# A nanobody interface with a DprA winged helix domain

The target was the DprA winged helix domain-containing protein of Neorhizobium sp. S3-V5DH, possibly a single domain of it, and the starting design was a 123-residue nanobody. Structures were modelled, and calculation rather than experiment decided whether each change helped, harmed or maintained binding.

Target sequence: MVWTMDRHEDTMTALVNLLRELGTETIDMFDIGVPLVDRGFTQNEIVDAIMMLEHRRFVELIPGNRLRVLKLL

Starting nanobody: QVQLQESGGGLVQAGGSLRLSCTASGRTSSIYTVGWFRQAPGKEREFVATVRWISGGTDYADSVKGRFTISRDNAKNTVYLQMNSLKPEDTAVYYCAAERINLQKPSSDWDYWGQGTQVTVSS

Co-folded model of the target and the binder:
Amino acid sequence: MVWTMDRHEDTMTALVNLLRELGTETIDMFDIGVPLVDRGFTQNEIVDAIMMLEHRRFVELIPGNRLRVLKLL
Amino acid sequence: QVQLQESGGGLVQAGGSLRLSCTASGRTSSIYTVGWFRQAPGKEREFVATVRWISGGTDYADSVKGRFTISRDNAKNTVYLQMNSLKPEDTAVYYCAAERINLQKPSSDWDYWGQGTQVTVSS
């Protein structure tokens, strides 16, 4: 078992990789949350990473529990 | 655990204006969008406008474009709906609603609703 010291960086890396893999402009946040929770990230870690991407204008959270990708990740 | 409180409704003549307010309280940290809906007697509830909490992006129903403006004041946890050039068909109960990020289940309806505020536009 390998454990990293910086969960925030690991969560952000996993989130960005997942968004790249999904490849669509608009993504249901359930489709993001389920795979990342299955990998052992907490809901708070995932929410924080998503909010960071929105704060920096890489994504926009839109009605319907969805995320729109604004910039190439 | 989020309460939404509308205010600003009332009676106004056609052509007039009203400004609605929706103040959010409680655990608001995961709220990412706030919107307005309305329901006239005998009709289904319909979408009016939304604003994104962080980006400020907006969307409007076609029936209100150019007449209604949604805005936000994040310092006050408040969203406003400025309604101009009001028509009798705008008569309805107006509801504030909010969505939170949900990582555990598929897309759903809006998570929180206010009690509604009556708007009556007389001819």
């Amino acid at each position: 078992m390998v454990w990293t010291m910086d969960r925030h960086e690991d969560t952000m890396t996993a989130l960005v990789n997942l968004l790249r893999e999904l490849g669509t402009e608009t993504i249901d946040m359930f489709d993001i949350g389920v795979p990342l929770v299955d990998r052992g990230f907490t809901q708070n870690e995932i929410v924080d990473a998503i909010m960071m991407l929105e704060h920096r204008r890489f994504v926009e959270l839109i009605p319907g529990n969805r995320l729109r990708v604004l910039k190439l990740l | 655990q989020v309460q939404l409180q509308e205010s600003g409704g009332g009676l106004v003549q056609a052509g007039g204006s009203l400004r609605l307010s929706c103040t959010a309280s409680g655990r608001t940290s995961s709220i990412y969008t706030v919107g307005w809906f309305r329901q006239a007697p005998g009709k289904e509830r319909e979408f009016v406008a939304t604003v994104r909490w962080i980006s400020g992006g907006t969307d409007y129903a076609d029936s209100v474009k150019g007449r209604f403006t949604i805005s936000r004041d994040n310092a006050k946890n408040t969203v406003y709906l400025q309604m101009n050039s009001l028509k009798p068909e705008d008569t309805a109960v107006y509801y504030c609603a909010a969505e939170r990020i949900n990582l555990q289940k598929p897309s759903s309806d809006w998570d929180y609703w206010g009690q509604g505020t009556q708007v009556t536009v007389s001819s």

Residues are numbered sequentially along each chain, without an antibody numbering scheme.

The nanobody's CDR3 loop lay across the target's helices. Its Ile101 sat among target Met29, Val47, Met51 and Leu61, with Leu103 and Gln104 near target Gln43 and Pro106 against target Phe30. From CDR1, Tyr32 met target Met29, Leu61 and Ile62. In CDR2, Arg52 formed a salt bridge with target Glu60, and Ile54 touched target Glu54.

Each trial altered the best design so far, called the reference, and was compared with it. Substitutions always refer to the nanobody.

## CDR3 and CDR2 against the helices

The first trial, I54L+L103M, was predicted to weaken binding. Leu54 kept the contact with target Glu54 and added Met51, which the nanobody's Ile101 lost. Met103 reached target Met29 and Ile50 and made a backbone hydrogen bond with Val34, but gave up Val47. The new contacts apparently did not repay these losses, though neither substitution can be blamed alone.

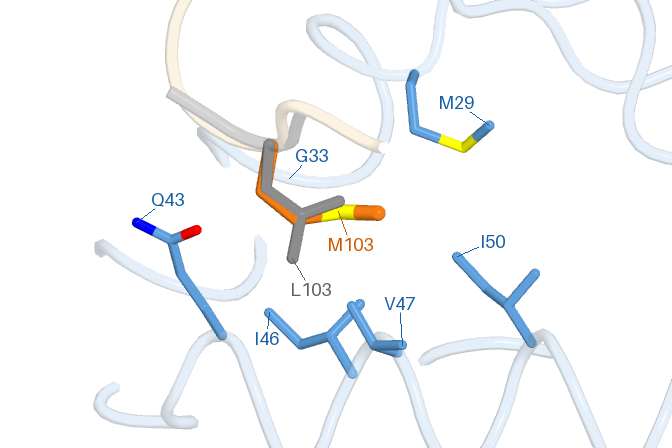
L103M near target Met29, Val47 and Ile50, with the old side chain gray, the new one orange and target residues blue. Dashes in these pictures mark polar contacts in a single prediction; the text goes by what most predictions agree on, which may be fewer bonds.

With L103F, predicted binding weakened greatly. Leu103 had fitted among target Gly33, Gln43, Ile46 and Val47, whereas the variant could not be placed reliably. A rigid aromatic ring was probably too bulky for this space.

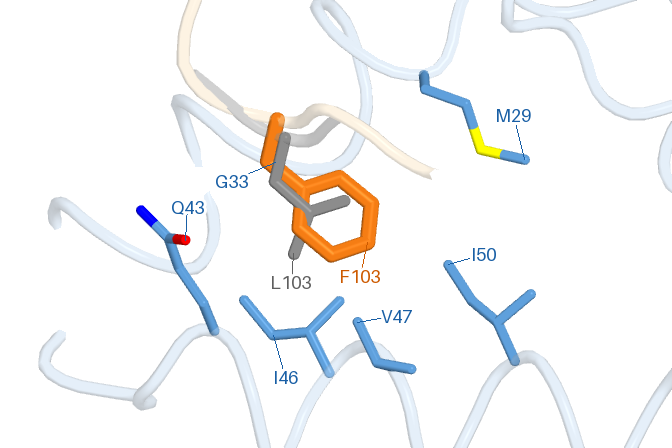
L103F among target Gly33, Gln43, Ile46 and Val47.

Q104V was predicted to weaken binding. Valine touched target Val37 but lacked glutamine's packing and hydrogen bond with Gln43. The nanobody's Tyr32 also lost target Ile62, and its Ser107 lost a hydrogen bond to the Gly64 backbone. The short side chain seemed unable to cover the Gln43 side of this site.

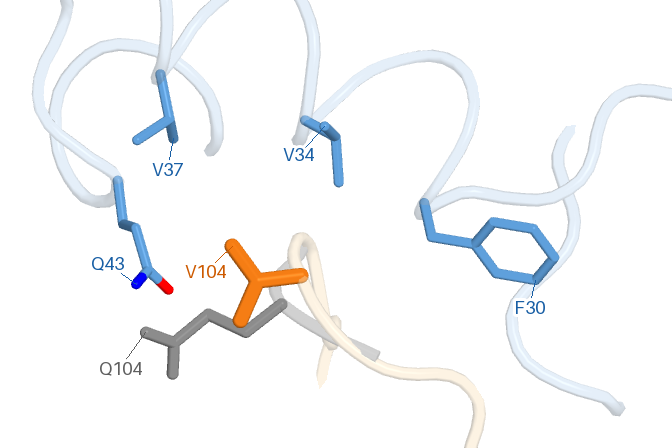
Q104V beside target Val37 and Gln43.

A large drop in predicted binding followed I101L. Isoleucine had nestled among target Met29, Val47, Met51 and Leu61, but leucine yielded no dependable model of the complex. The two are isomers that branch at different carbons, so this hydrophobic pocket probably selected for shape as well as size.

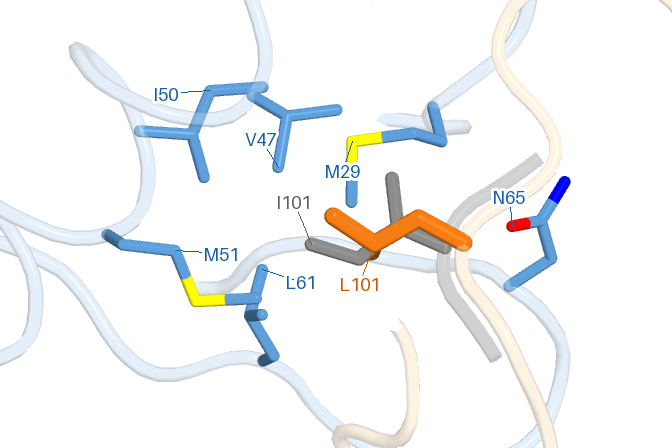
I101L among target Met29, Val47, Met51 and Leu61.

## CDR3 near Phe30 and Gln43

K105N left predicted binding about the same, and the reference was retained. Both lysine and asparagine only grazed target Phe30 and Asn65. The nanobody's Ser107 lost its hydrogen bond to target Gly64 without evident cost.

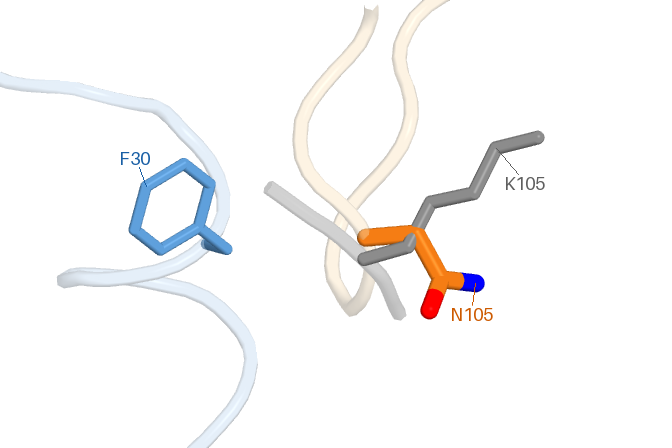
K105N beside target Phe30.

K105Q was predicted to strengthen binding and became the reference. Glutamine was as marginal to target Phe30 and Asn65 as lysine had been, so the contacts did not explain the gain. Nor did removing the charge suffice as an explanation, since asparagine had done that too.

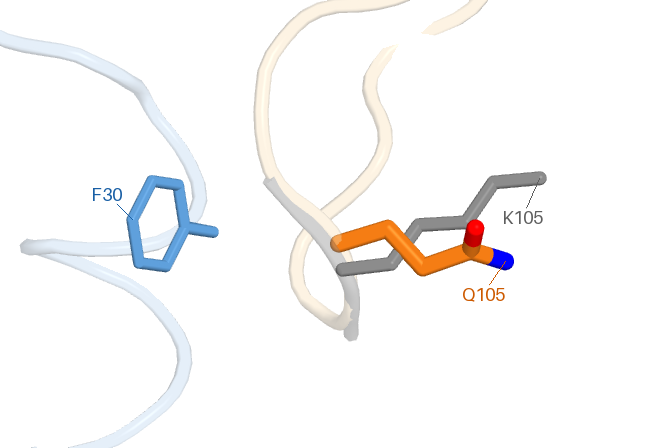
K105Q beside target Phe30.

Predicted binding was essentially unchanged by Q104L, which was not kept. In this reference, Gln104 only brushed target Phe30 and Gln43, while leucine lay against Val34, Val37 and Gln43. The site evidently accepted a hydrophobic group, but added contact did not guarantee an advantage.

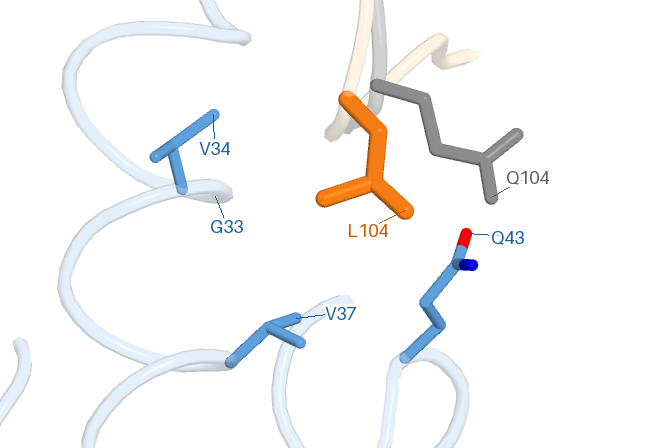
Q104L beside target Val34, Val37 and Gln43.

## The CDR2 edge and the CDR3 hydrophobic contacts

I54K was predicted to weaken binding sharply. Ile54 had rested against target Glu54 and His55, but the nanobody now adopted a different pose, with lysine at Asp38. The positive charge may have favored another acidic partner at the expense of the original fit.

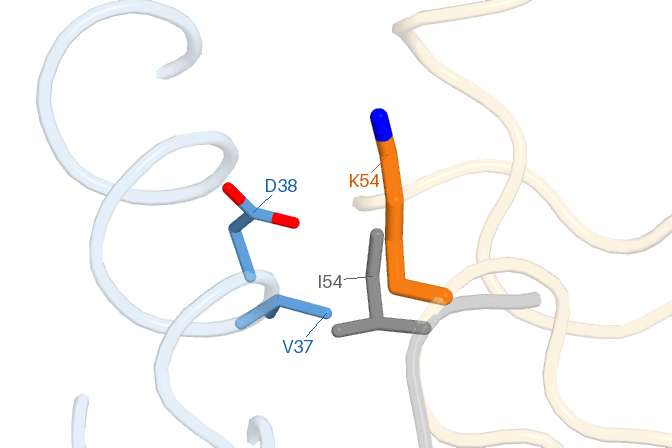
I54K near target Val37 and Asp38, with the old binder laid onto the new pose.

For I101Y+P106I, the prediction was much weaker binding. Ile101 had occupied the pocket around target Met29, and Pro106 had touched Phe30, but the variant had no trustworthy placement. Tyrosine may have overfilled the pocket, and losing proline may have loosened the loop; the trial could not separate these effects.

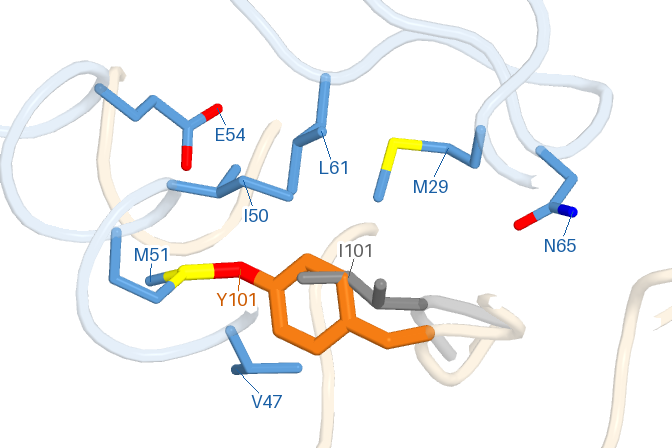
I101Y among target Met29, Val47, Met51 and Leu61.

S55G+P106L weakened predicted binding. Ser55 had skimmed target Glu54 and Arg57, and glycine skimmed only Glu54. Leu106 retained proline's contact with target Phe30 and added Asp28. Both substitutions allow more backbone freedom, so either could have made its loop costlier to order on binding.

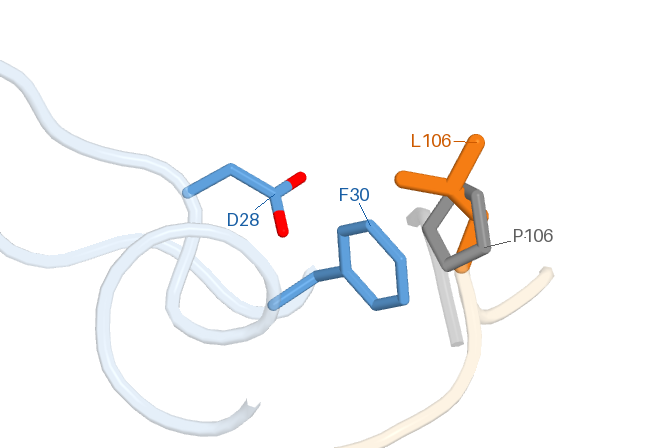
P106L beside target Asp28 and Phe30.

## CDR1 and CDR2 along the far side of the site

T33I+S55T was predicted to strengthen binding, and both substitutions joined Gln105 in the reference. Thr33 had lacked a steady partner, whereas isoleucine met target Pro63. Thr55, a methyl group larger than serine, settled against target Glu54 and Arg57, and the nanobody's Leu103 gained target Met29. Both new side chains plausibly filled gaps, but their separate contributions were unknown.

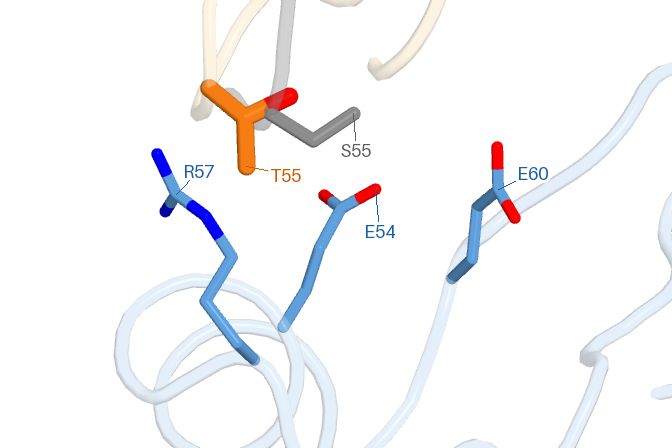
S55T beside target Glu54 and Arg57.

Binding was predicted to be far weaker with I54R. Isoleucine's contact with target His55 gave way to a salt bridge between arginine and Asp38 in a different pose. As with lysine, a positive charge seemed to draw the nanobody out of position, and the salt bridge did not compensate.

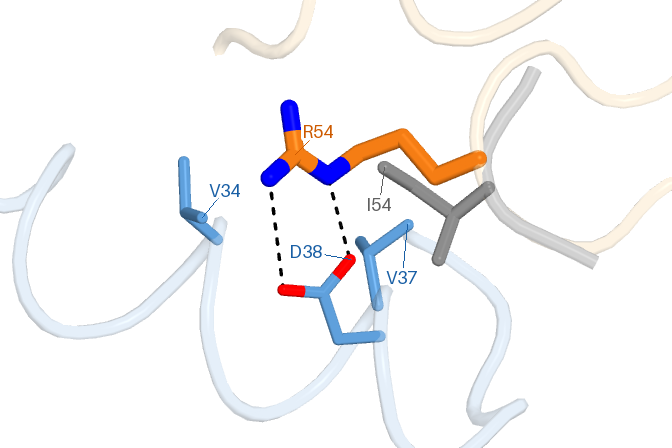
I54R near target Val37 and Asp38, with the old binder laid onto the new pose.

## CDR3 between Gly33 and Ile46

L103A+Q104N was predicted to weaken binding severely. Leu103 had touched target Met29, Gly33, Gln43, Ile46 and Val47; alanine packed only against Ile46, with a backbone hydrogen bond to Gln43. Asn104 replaced glutamine's packing on Gln43 with glancing contacts. Shortening both side chains probably left this surface poorly filled, although their shares of the loss were unresolved.

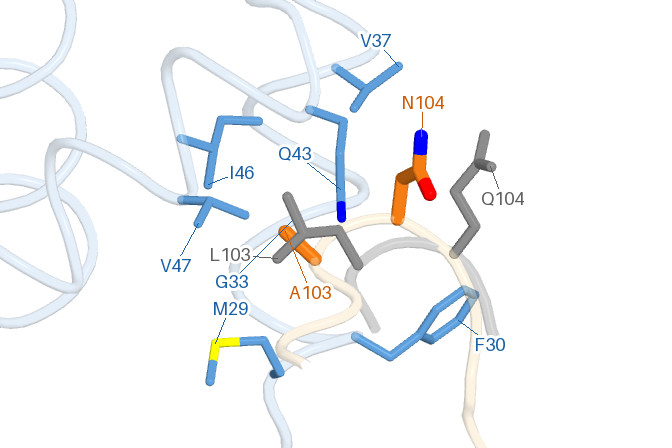
L103A+Q104N near target Gly33, Gln43, Ile46 and Val47.

L103V made little difference to predicted binding, so leucine stayed. Valine lost target Met29 and Val47, but kept Gly33, Gln43 and Ile46 and gained a backbone hydrogen bond with Val34. A somewhat smaller branched side chain thus appeared sufficient.

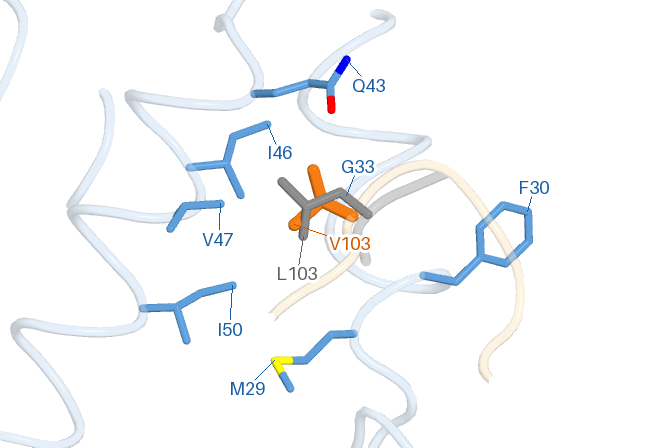
L103V among target Gly33, Gln43 and Ile46.

## CDR2 beside Glu54 and His55

T55D greatly weakened predicted binding. Threonine had lain against target Glu54 and Arg57, while the aspartate variant could not be positioned with confidence. Despite the nearby arginine, repulsion from Glu54 and perhaps Glu60 was a plausible cause.

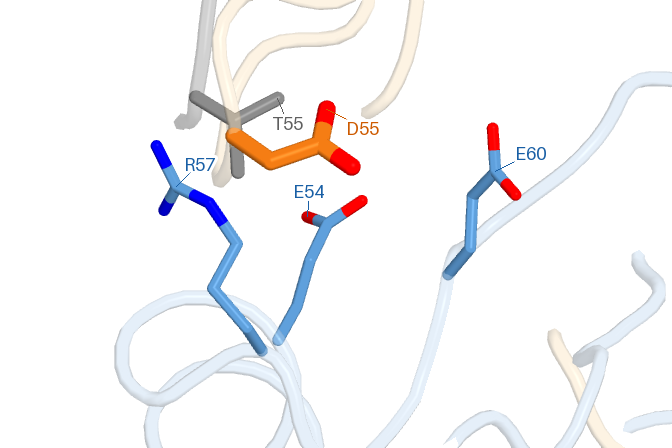
T55D near target Glu54, Arg57 and Glu60, with the variant laid onto the earlier design's pose.

Weaker binding was predicted for I54F. Phenylalanine contacted target Met51 in place of isoleucine's partner, His55. The ring preserved hydrophobic character but apparently suited the helix surface less well than the compact branched side chain.

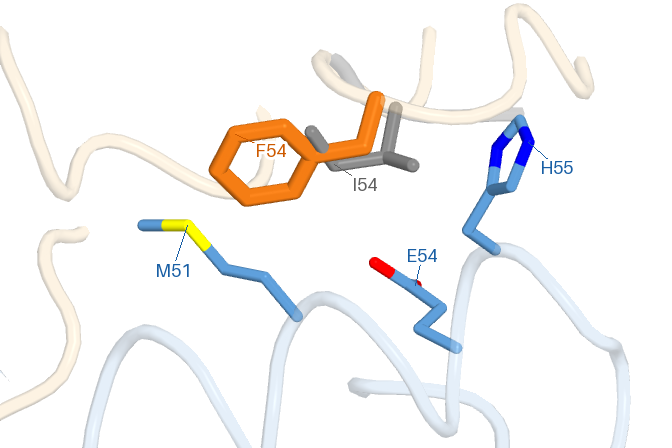
I54F beside target Met51, Glu54 and His55.

## The helical face from Val34 to His55

Q104W was predicted to strengthen binding and became the reference. Glutamine had packed only against target Gln43; tryptophan spread across Gly33, Val34, Val37 and Gln43 and hydrogen bonded to Gln43. Elsewhere in the nanobody, Ile54 gained target Met51, Asn102 made a backbone hydrogen bond with target Phe30, and Leu103 exchanged target Met29 for Ile32. The indole probably succeeded by combining broad nonpolar coverage with a hydrogen bond donor, which valine and leucine side chains lack.

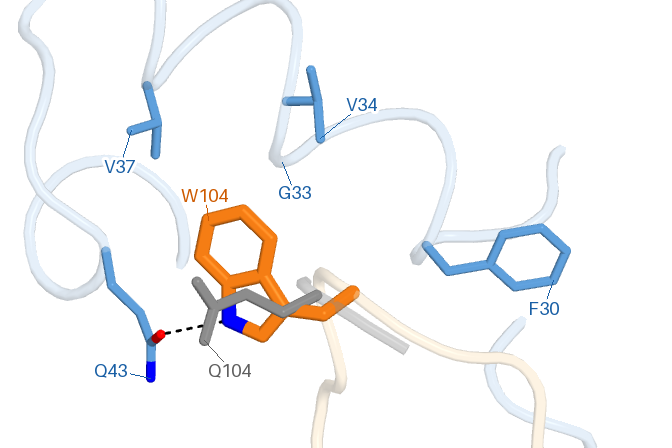
Q104W beside target Gly33, Val34, Val37 and Gln43.

Predicted binding fell steeply with I101A. Isoleucine had contacted target Met29, Val47, Ile50, Met51 and Leu61, and with alanine no reliable arrangement emerged. A lone methyl group presumably left the pocket largely empty.

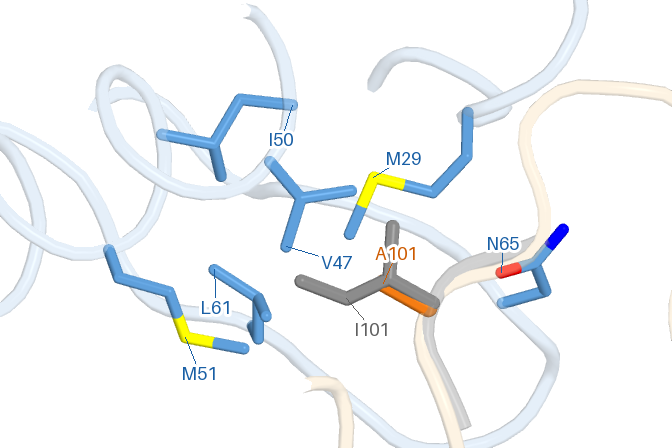
I101A among target Met29, Val47, Ile50, Met51 and Leu61.

I54Y was predicted to weaken binding. Isoleucine had spanned target Met51 and His55, but tyrosine retained only Met51. This echoed phenylalanine and suggested that an aromatic ring fitted poorly here, with or without a hydroxyl.

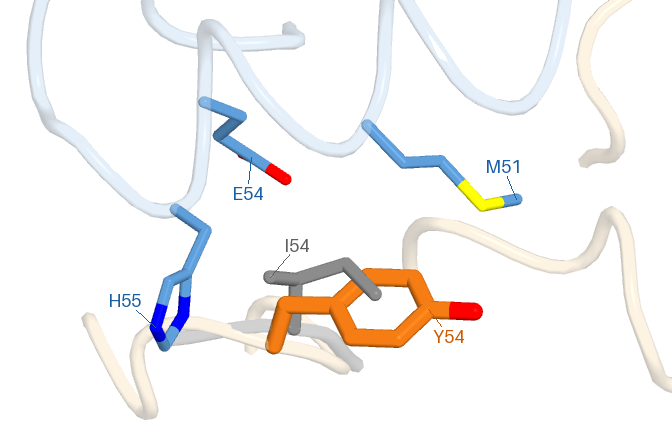
I54Y beside target Met51, Glu54 and His55.

## What the target favored

The best design carried T33I+S55T+Q104W+K105Q. It had a confidently modelled interface and was predicted to bind far more strongly than the starting nanobody.

Final nanobody: QVQLQESGGGLVQAGGSLRLSCTASGRTSSIYIVGWFRQAPGKEREFVATVRWITGGTDYADSVKGRFTISRDNAKNTVYLQMNSLKPEDTAVYYCAAERINLWQPSSDWDYWGQGTQVTVSS

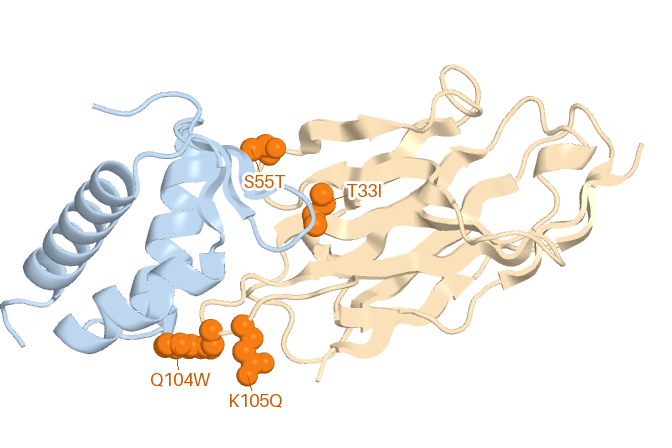
The final complex, with the target pale blue, the nanobody pale orange and side chains differing from the start shown as orange spheres.

The predictions favored a hydrophobic CDR3 core with closely matched shapes. Nanobody position 101 needed isoleucine in the pocket formed by target Met29, Val47, Ile50, Met51 and Leu61, where even leucine failed to substitute. Position 103 accepted leucine or valine, but not phenylalanine. Position 104 had room for tryptophan, covering target Val34 and Val37 while hydrogen bonding to Gln43.

Around this core, the predictions favored nanobody Ile54 against target Met51 and His55, Ile33 and Thr55 as a pair, and Gln105 for reasons that remained unclear. Pro106 was replaced only in paired substitutions, which gave no grounds to abandon it. The nanobody's Tyr32, Arg52, Glu99 and Asn102 supplied hydrogen bonds, and Arg52 a salt bridge, but none was varied. The choices to avoid were a reshaped or smaller side chain at 101, shortening 103 and 104 together, positive charges or aromatic rings at 54, and aspartate at 55.